Student: A loop tryptophan sits at the center of this site on a cupin domain-containing protein from Stappiaceae.

The target sequence is: MKSPALFLGMSLGLTAVFAATGAQAGKCPPEHVLTEPREVERVGTKWLTREITANVKLAGWRDMGDFMLRQRRLKLAPGGTVPTHSHADRPAIVFLAKGTVTEHNSFCAVPIAHHAGAPSEEFGVGFTHWWENTGSETATFISTDVVPFPADGTPYYGWERGVSPEAQYGQ

The starting minibinder is: MPDYDPTDPEYIKKVVEALKDYSESGVINKSDVDLSDPDNVRQIEAMKQYIEEHGINLVFEDINQ

In silico complex, binder last:
Amino acid sequence: MKSPALFLGMSLGLTAVFAATGAQAGKCPPEHVLTEPREVERVGTKWLTREITANVKLAGWRDMGDFMLRQRRLKLAPGGTVPTHSHADRPAIVFLAKGTVTEHNSFCAVPIAHHAGAPSEEFGVGFTHWWENTGSETATFISTDVVPFPADGTPYYGWERGVSPEAQYGQ
Amino acid sequence: MPDYDPTDPEYIKKVVEALKDYSESGVINKSDVDLSDPDNVRQIEAMKQYIEEHGINLVFEDINQ
């Protein structure tokens, strides 16, 4: 037992215990939280729309590089999937505004049920997830993330020639 | 839905009816679905048949193979 990383996971588990005071729908049940990421299934896009609704340029603020705070509205039809993607270097907050969805998260041993009204905090090394709409109505997410703002002023996401929205900076 | 047949008629009916709610314009964009997955392509073809047979006002934006 010379795996300090595994037992340092116990320290991270103590931090997760503090987060467990807010354990409710939209969060991994405390007994299923993982300290090391598991593999999650690779799934593609299905019945998912993405619309950029706002941007705030961060360049020059507090020595920030060329980044922006981006907000999007996503709609996911029943049986649809948000494709597998990483938040290792893309911090995000996702708010489920309408519907119910199931999240498959690398830091949770079981699927996570989400109901409208709860946010999801998405950032960390090894953080990989995908979602499916297991409900009966179209789900609506409001997604806010920090992404690169191209130095040449080209608008990020959905307007770069020859590159799909999914291929640039995930979902 | 991991163990479903993507062209199962019960599923096709369910998805098409849900897409009527999903799409306010009646148009399903090709960016809404991963067309590199052959199961999705087969499913879309089955959905087009169901849409036509039932006179449903939905179209797929330039999603043809």

How do they meet?

Tutor: Every structure and binding effect here is computed, and none is measured. The target's tryptophan, Trp47, is surrounded by binder residues Val15, Leu19 and Tyr22 from helix 1, Ile44 and Met47 from helix 2, and Ile28, Val33 and Phe60 from loops. The binder loop between those helices also hydrogen-bonds to the target's backbone.

Student: We begin with S31A, D32N and Q43N. In that loop, Ser31 grazes target Thr45, Leu48 and Arg50, and Asp32 pairs backbones with Trp47 and Leu48. Gln43, in helix 2, hydrogen-bonds to target Lys46. What happens?

Tutor: The variant scores far below the parent, meaning the best design so far. It has no reliable docked position, so the contacts can't tell us why.

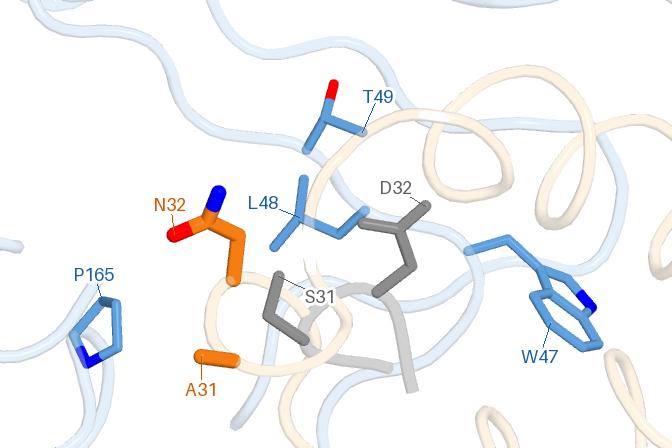
D32N and S31A overlaid on the parent's pose near target Trp47, Leu48 and Thr49, with old side chains gray, new ones orange and target residues blue. Dashes in these pictures mark polar contacts in a single prediction; only those that persist from model to model count as bonds in the text.

Student: Next come L19N, E24Q and D34E. Leu19 rests against target Trp47. In the loop, Glu24 forms a salt bridge with target Lys75, while Asp34 touches target Gly44 and pairs backbones with Thr45.

Tutor: That is a large predicted loss, with no dependable pose. Putting a polar amide beside the indole ring and neutralizing a salt bridge could both be costly.

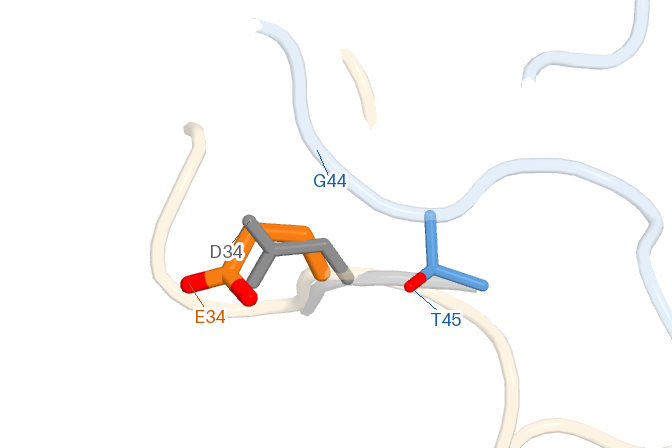
D34E laid onto the parent's pose beside target Gly44 and Thr45.

Student: What about M1Y, L19D and S31E? Met1, at the binder's tip, brushes target Glu132, Leu19 meets Trp47, and Ser31 has only glancing contacts.

Tutor: This variant underperforms badly in silico and can't be placed with confidence. I suspect Asp19, since burying a charge against an aromatic face is expensive, but its effect isn't isolated.

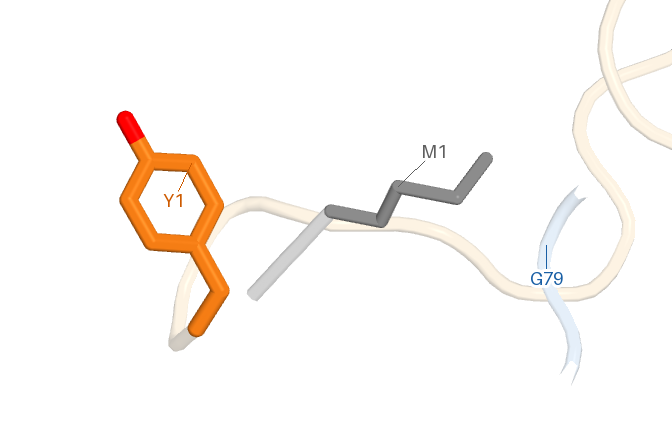
M1Y superimposed on the parent's pose near target Gly79.

Student: Then A18I, E24D and D32H. Ala18, in helix 1, touches target Pro78, Glu24 has its salt bridge, and Asp32 its backbone bonds.

Tutor: The modelled interaction gets much weaker, and no clear pose emerges. Isoleucine may crowd the helix face, and the shorter aspartate may not reach target Lys75.

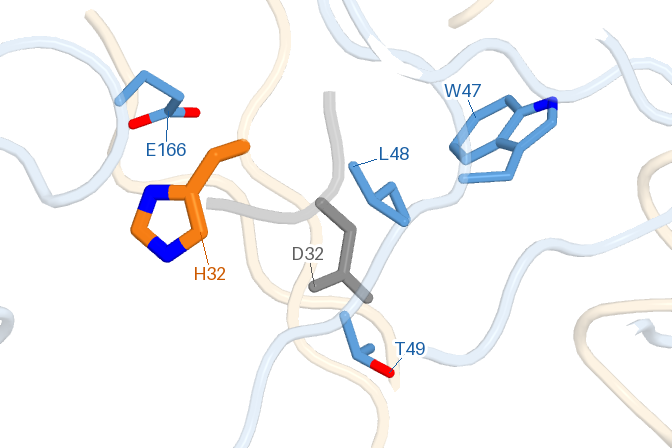
D32H on the parent's pose, with target Trp47, Leu48, Thr49 and Glu166.

Student: How about Y22I, N29Y and V41L? Tyr22 lies against target Trp47, Thr49, Lys75 and Ala77. Loop residue Asn29 and helix 2 residue Val41 have no lasting target contact.

Tutor: They bring a large predicted gain, and this becomes the parent. Ile22 fits against target Thr49, Lys75, Ala77 and Thr138, Tyr29 leans on target Arg161, and Leu41 still has no steady partner. Binder Tyr11 gains a hydrogen bond to Trp47, and Ser31 a backbone one to target Arg50. Perhaps compact isoleucine suits the threonine-lined patch while tyrosine offers arginine a flat surface, though no single mutation can take the credit.

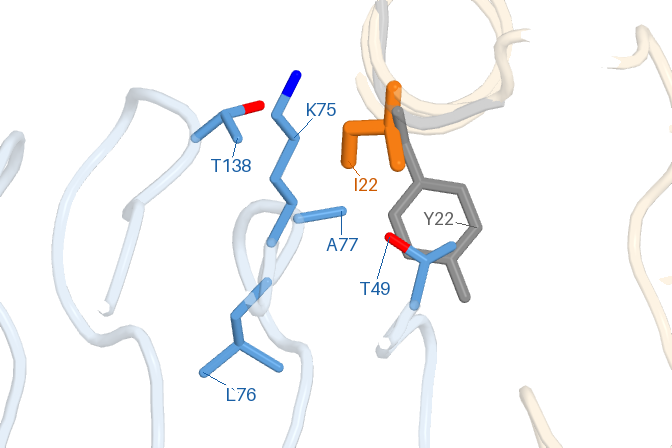
Y22I, with the old binder laid onto the new pose, among target Thr49, Lys75, Ala77 and Thr138.

Student: Now I22N, V33K and D34V. Ile22 occupies that patch, Val33 touches target Trp47, and Asp34 runs along target Gly44 and Thr45.

Tutor: The result is a far poorer predicted binder, lacking a trustworthy pose. Replacing hydrophobic contacts with an amide and a charge is a plausible cause.

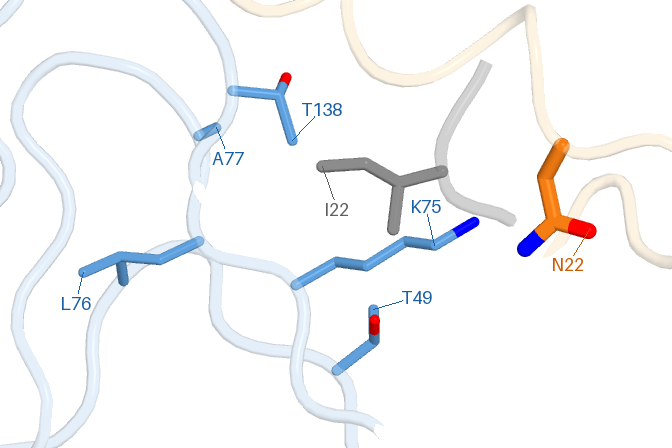
I22N placed on the parent's pose amid target Thr49, Lys75, Ala77 and Thr138.

Student: P2S, S25D and V27I all change loop residues without steady target contacts. How do they fare?

Tutor: The variant scores above the parent and replaces it. Asp25 forms a salt bridge with target Arg161, Ile27 grazes that arginine, and Ser2 has no stable contact. Binder Ser31 also gains a hydrogen bond to the backbone of target Gly162. The new charge pair seems the likeliest contributor.

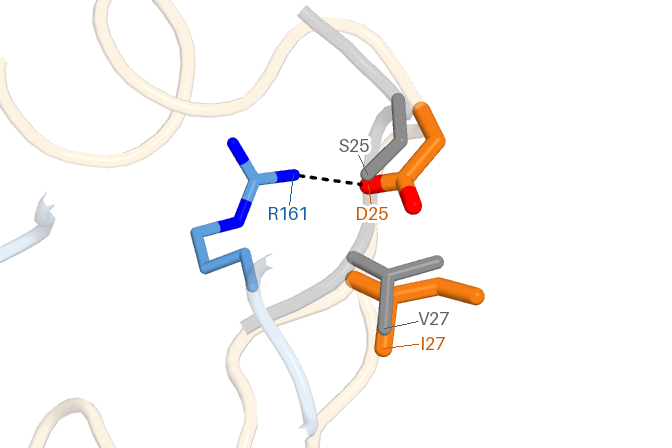
V27I and S25D beside target Arg161.

Student: Next are V15T, S23D and E24G. Val15 contacts target Trp47, loop residue Ser23 brushes Arg161, and Glu24 has no steady partner in this parent.

Tutor: The predicted loss is large. Thr15 still meets Trp47, Asp23 forms a salt bridge with Arg161, and Gly24 skims target Trp159. Binder Gln43 gains a hydrogen bond to Trp47, but Tyr11 loses its bonds to Trp47 and the Pro78 backbone, and Ser31 its bond to Gly162. An added salt bridge apparently can't offset the other changes.

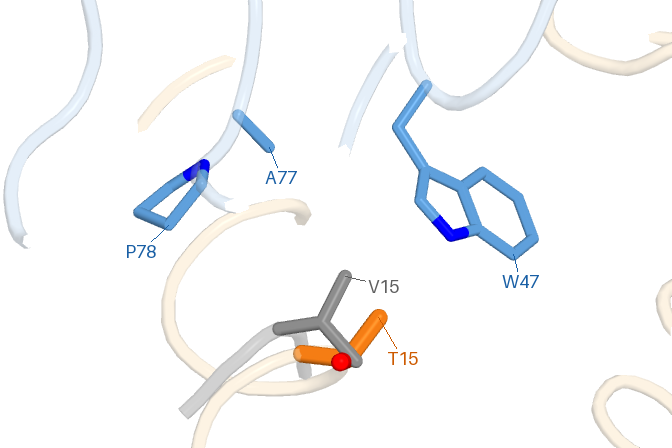
V15T near target Trp47, Ala77 and Pro78.

Student: And I22V, S23A and D34F? Ile22 sits between the target's threonines, Ser23 grazes Arg161, and Asp34 pairs with the Thr45 backbone.

Tutor: That combination scores far below the parent. Val22 keeps the patch and adds a backbone hydrogen bond to Thr49, Phe34 keeps the old contacts, and Glu24 regains target Lys75. Ala23 loses touch, and Tyr29 leaves target Gly162. These modest changes don't explain so large a drop.

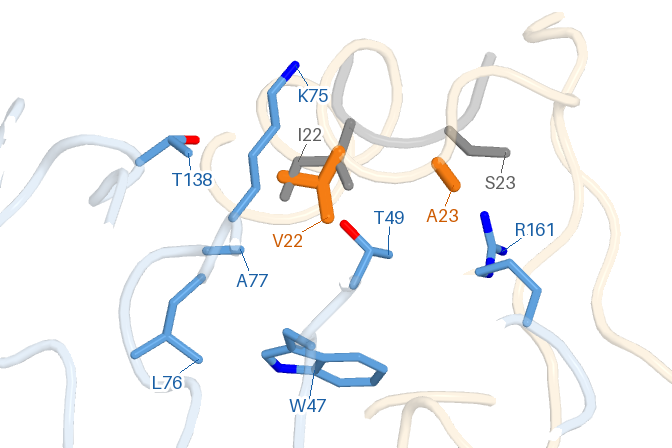
I22V and S23A with target Thr49, Lys75, Ala77, Thr138 and Arg161.

Student: What of D8S, D25S and Y29N? Loop residue Asp8 has no steady contact, Asp25 pairs with target Arg161, and Tyr29 covers Arg161 and Gly162.

Tutor: The modelled interaction becomes far weaker. None of the new residues holds onto the target, and the binder shifts, losing Tyr11's hydrogen bonds and Lys14's contact with target Pro78. Releasing Arg161 may loosen the wider interface.

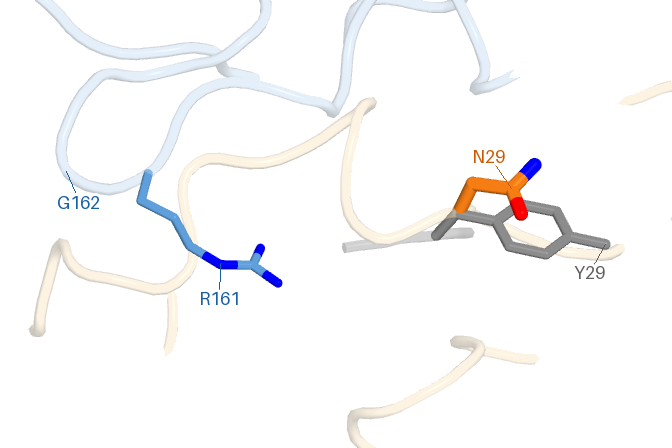
Y29N next to target Arg161 and Gly162.

Student: This round has S23Q, D32S and M47K. Ser23 skims target Arg161, Asp32 pairs backbones with Trp47 and Leu48, and the binder's Met47 presses on the target's Trp47.

Tutor: It heavily underperforms the parent in silico, and its placement is uncertain. Lysine is about as long as methionine, but its charge probably suits the indole's hydrophobic surroundings poorly.

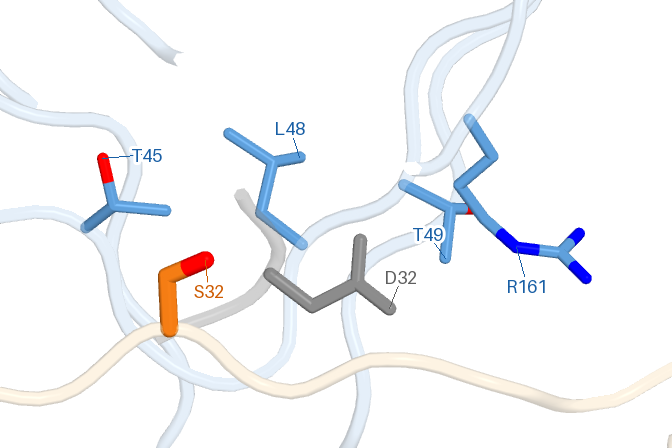
D32S overlaid on the parent's pose near target Thr45, Leu48, Thr49 and Arg161.

Student: Then E24V, S31A and I44Y. Glu24 lacks a steady partner, Ser31 bonds to target Gly162, and Ile44 rests on Trp47.

Tutor: Together they give a large predicted loss. Val24, Ala31 and Tyr44 only graze target Glu51, Thr45 and Trp47, respectively. Tyr11's hydrogen bonds vanish, although others form to target Thr138, Thr49 and Trp47. Alanine has no hydroxyl to offer Gly162, and tyrosine may be too bulky at position 44.

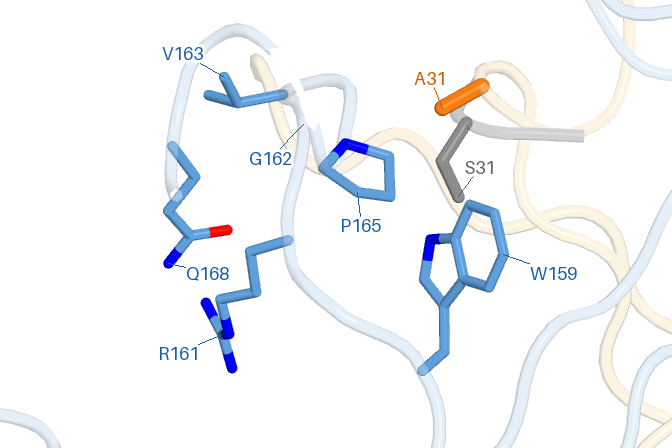
S31A by the target loop holding Arg161, Gly162 and Val163.

Student: What do D25T, Y29N and S31A do? The original residues all meet the target at Arg161 or Gly162.

Tutor: They make a much poorer predicted binder. None of these positions keeps a steady contact, and Asp32's backbone pairing goes too, though binder Phe60 reaches Trp47. The original side chains may help hold the binder loop in register.

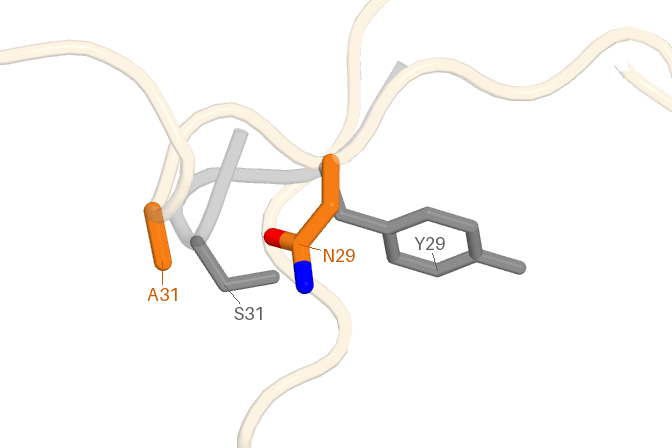
S31A and Y29N, with the old binder laid onto the new pose and no target residue near enough to draw.

Student: Consider Y11F, K14R and S31P. In helix 1, Tyr11 hydrogen-bonds to target Trp47 and Pro78 and touches Gly79, while Lys14 lies against Pro78. Ser31 bonds to target Gly162.

Tutor: This scores far below the parent, without a convincing pose. Hydrogen-bonding hydroxyls disappear and proline constrains the loop, either of which could matter.

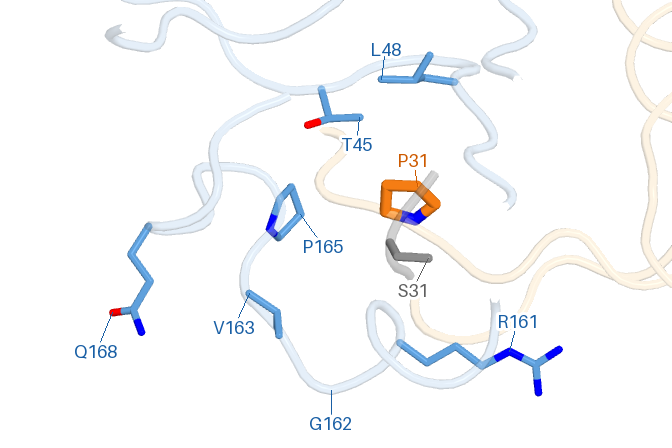
S31P with target Thr45, Leu48, Arg161 and Gly162.

Student: And V15I, A18L and Y29I? Val15 meets target Trp47, Ala18 now touches target Ala77, and Tyr29 lies over Arg161 and Gly162.

Tutor: The modelled interaction weakens sharply, leaving no reliable arrangement. Larger side chains may not fit beneath helix 1, and isoleucine lacks tyrosine's flat ring.

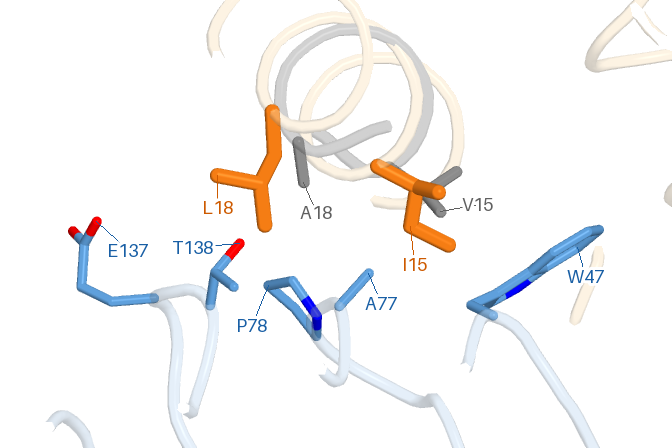
A18L and V15I on the parent's pose near target Trp47, Ala77 and Pro78.

Student: Next, Y11F, L19V and D34N. Tyr11 bonds to target Trp47 and Pro78, Leu19 touches Trp47, and Asp34 follows Gly44 and Thr45.

Tutor: The variant underperforms in silico, plainly but not drastically. Val19 and Asn34 preserve their contacts, whereas Phe11 merely brushes target Pro78 and Gly79. That suggests the tyrosine hydroxyl matters, though the smaller Val19 could contribute.

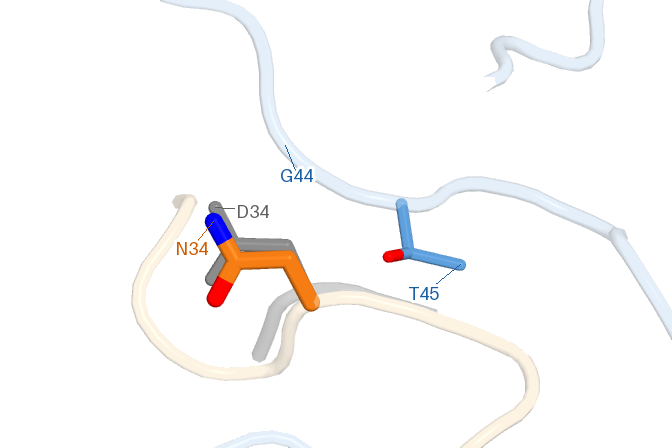
D34N alongside target Gly44 and Thr45.

Student: What about K14W, V33A and I44M? Lys14 contacts target Pro78, and Val33 and Ile44 both flank Trp47.

Tutor: The predicted loss is large, and the pose is unresolved. Reshaping the pocket around Trp47 may spoil its fit, or the binder's bulky Trp14 may clash.

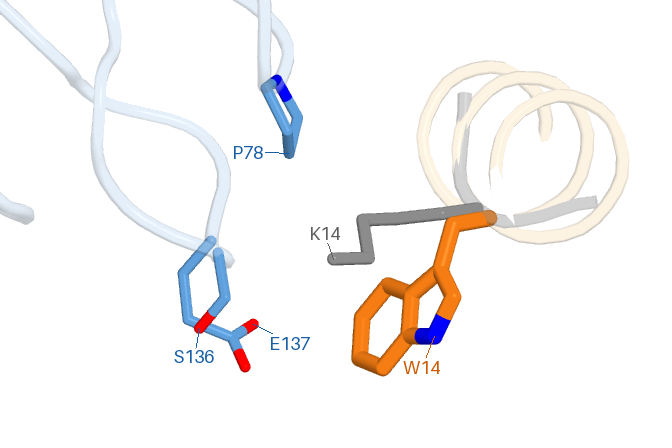
K14W superimposed on the parent's pose near target Pro78, Ser136 and Glu137.

Student: Which design comes out best overall?

Tutor: The round seven design, carrying P2S, Y22I, S25D, V27I, N29Y and V41L. It is a far better predicted binder than the start, with a confidently modelled interface.

Its sequence is: MSDYDPTDPEYIKKVVEALKDISEDGIIYKSDVDLSDPDNLRQIEAMKQYIEEHGINLVFEDINQ

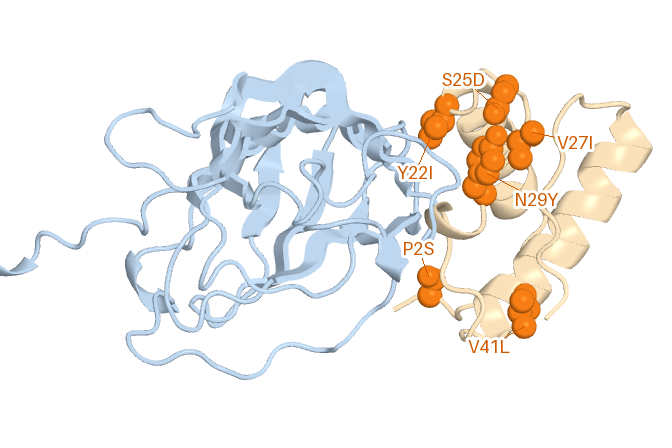
The whole final complex, with the target pale blue, the binder pale orange and side chains that differ from the start as orange spheres.

Student: So what does this target want from a binder?

Tutor: Mutations come in groups here, so individual roles are inferred. The predictions favor a hydrophobic pocket for target Trp47, built from binder Val15, Leu19, Val33, Ile44 and Met47, with Tyr11 supplying hydrogen bonds. They favor a small residue at 18 and isoleucine at 22. Target Arg161 and Gly162 appear to want an acid at binder position 25, an aromatic ring at 29 and serine's hydroxyl at 31. Binder Asp32 and Asp34 pair with the target's backbone, while the amides Asn40 and Gln43 hydrogen-bond to target Lys46.

The predictions argue against polar or charged replacements in the pocket, extra bulk on helix 1's contact face, and stripping the side chains that hold the target's arginine loop.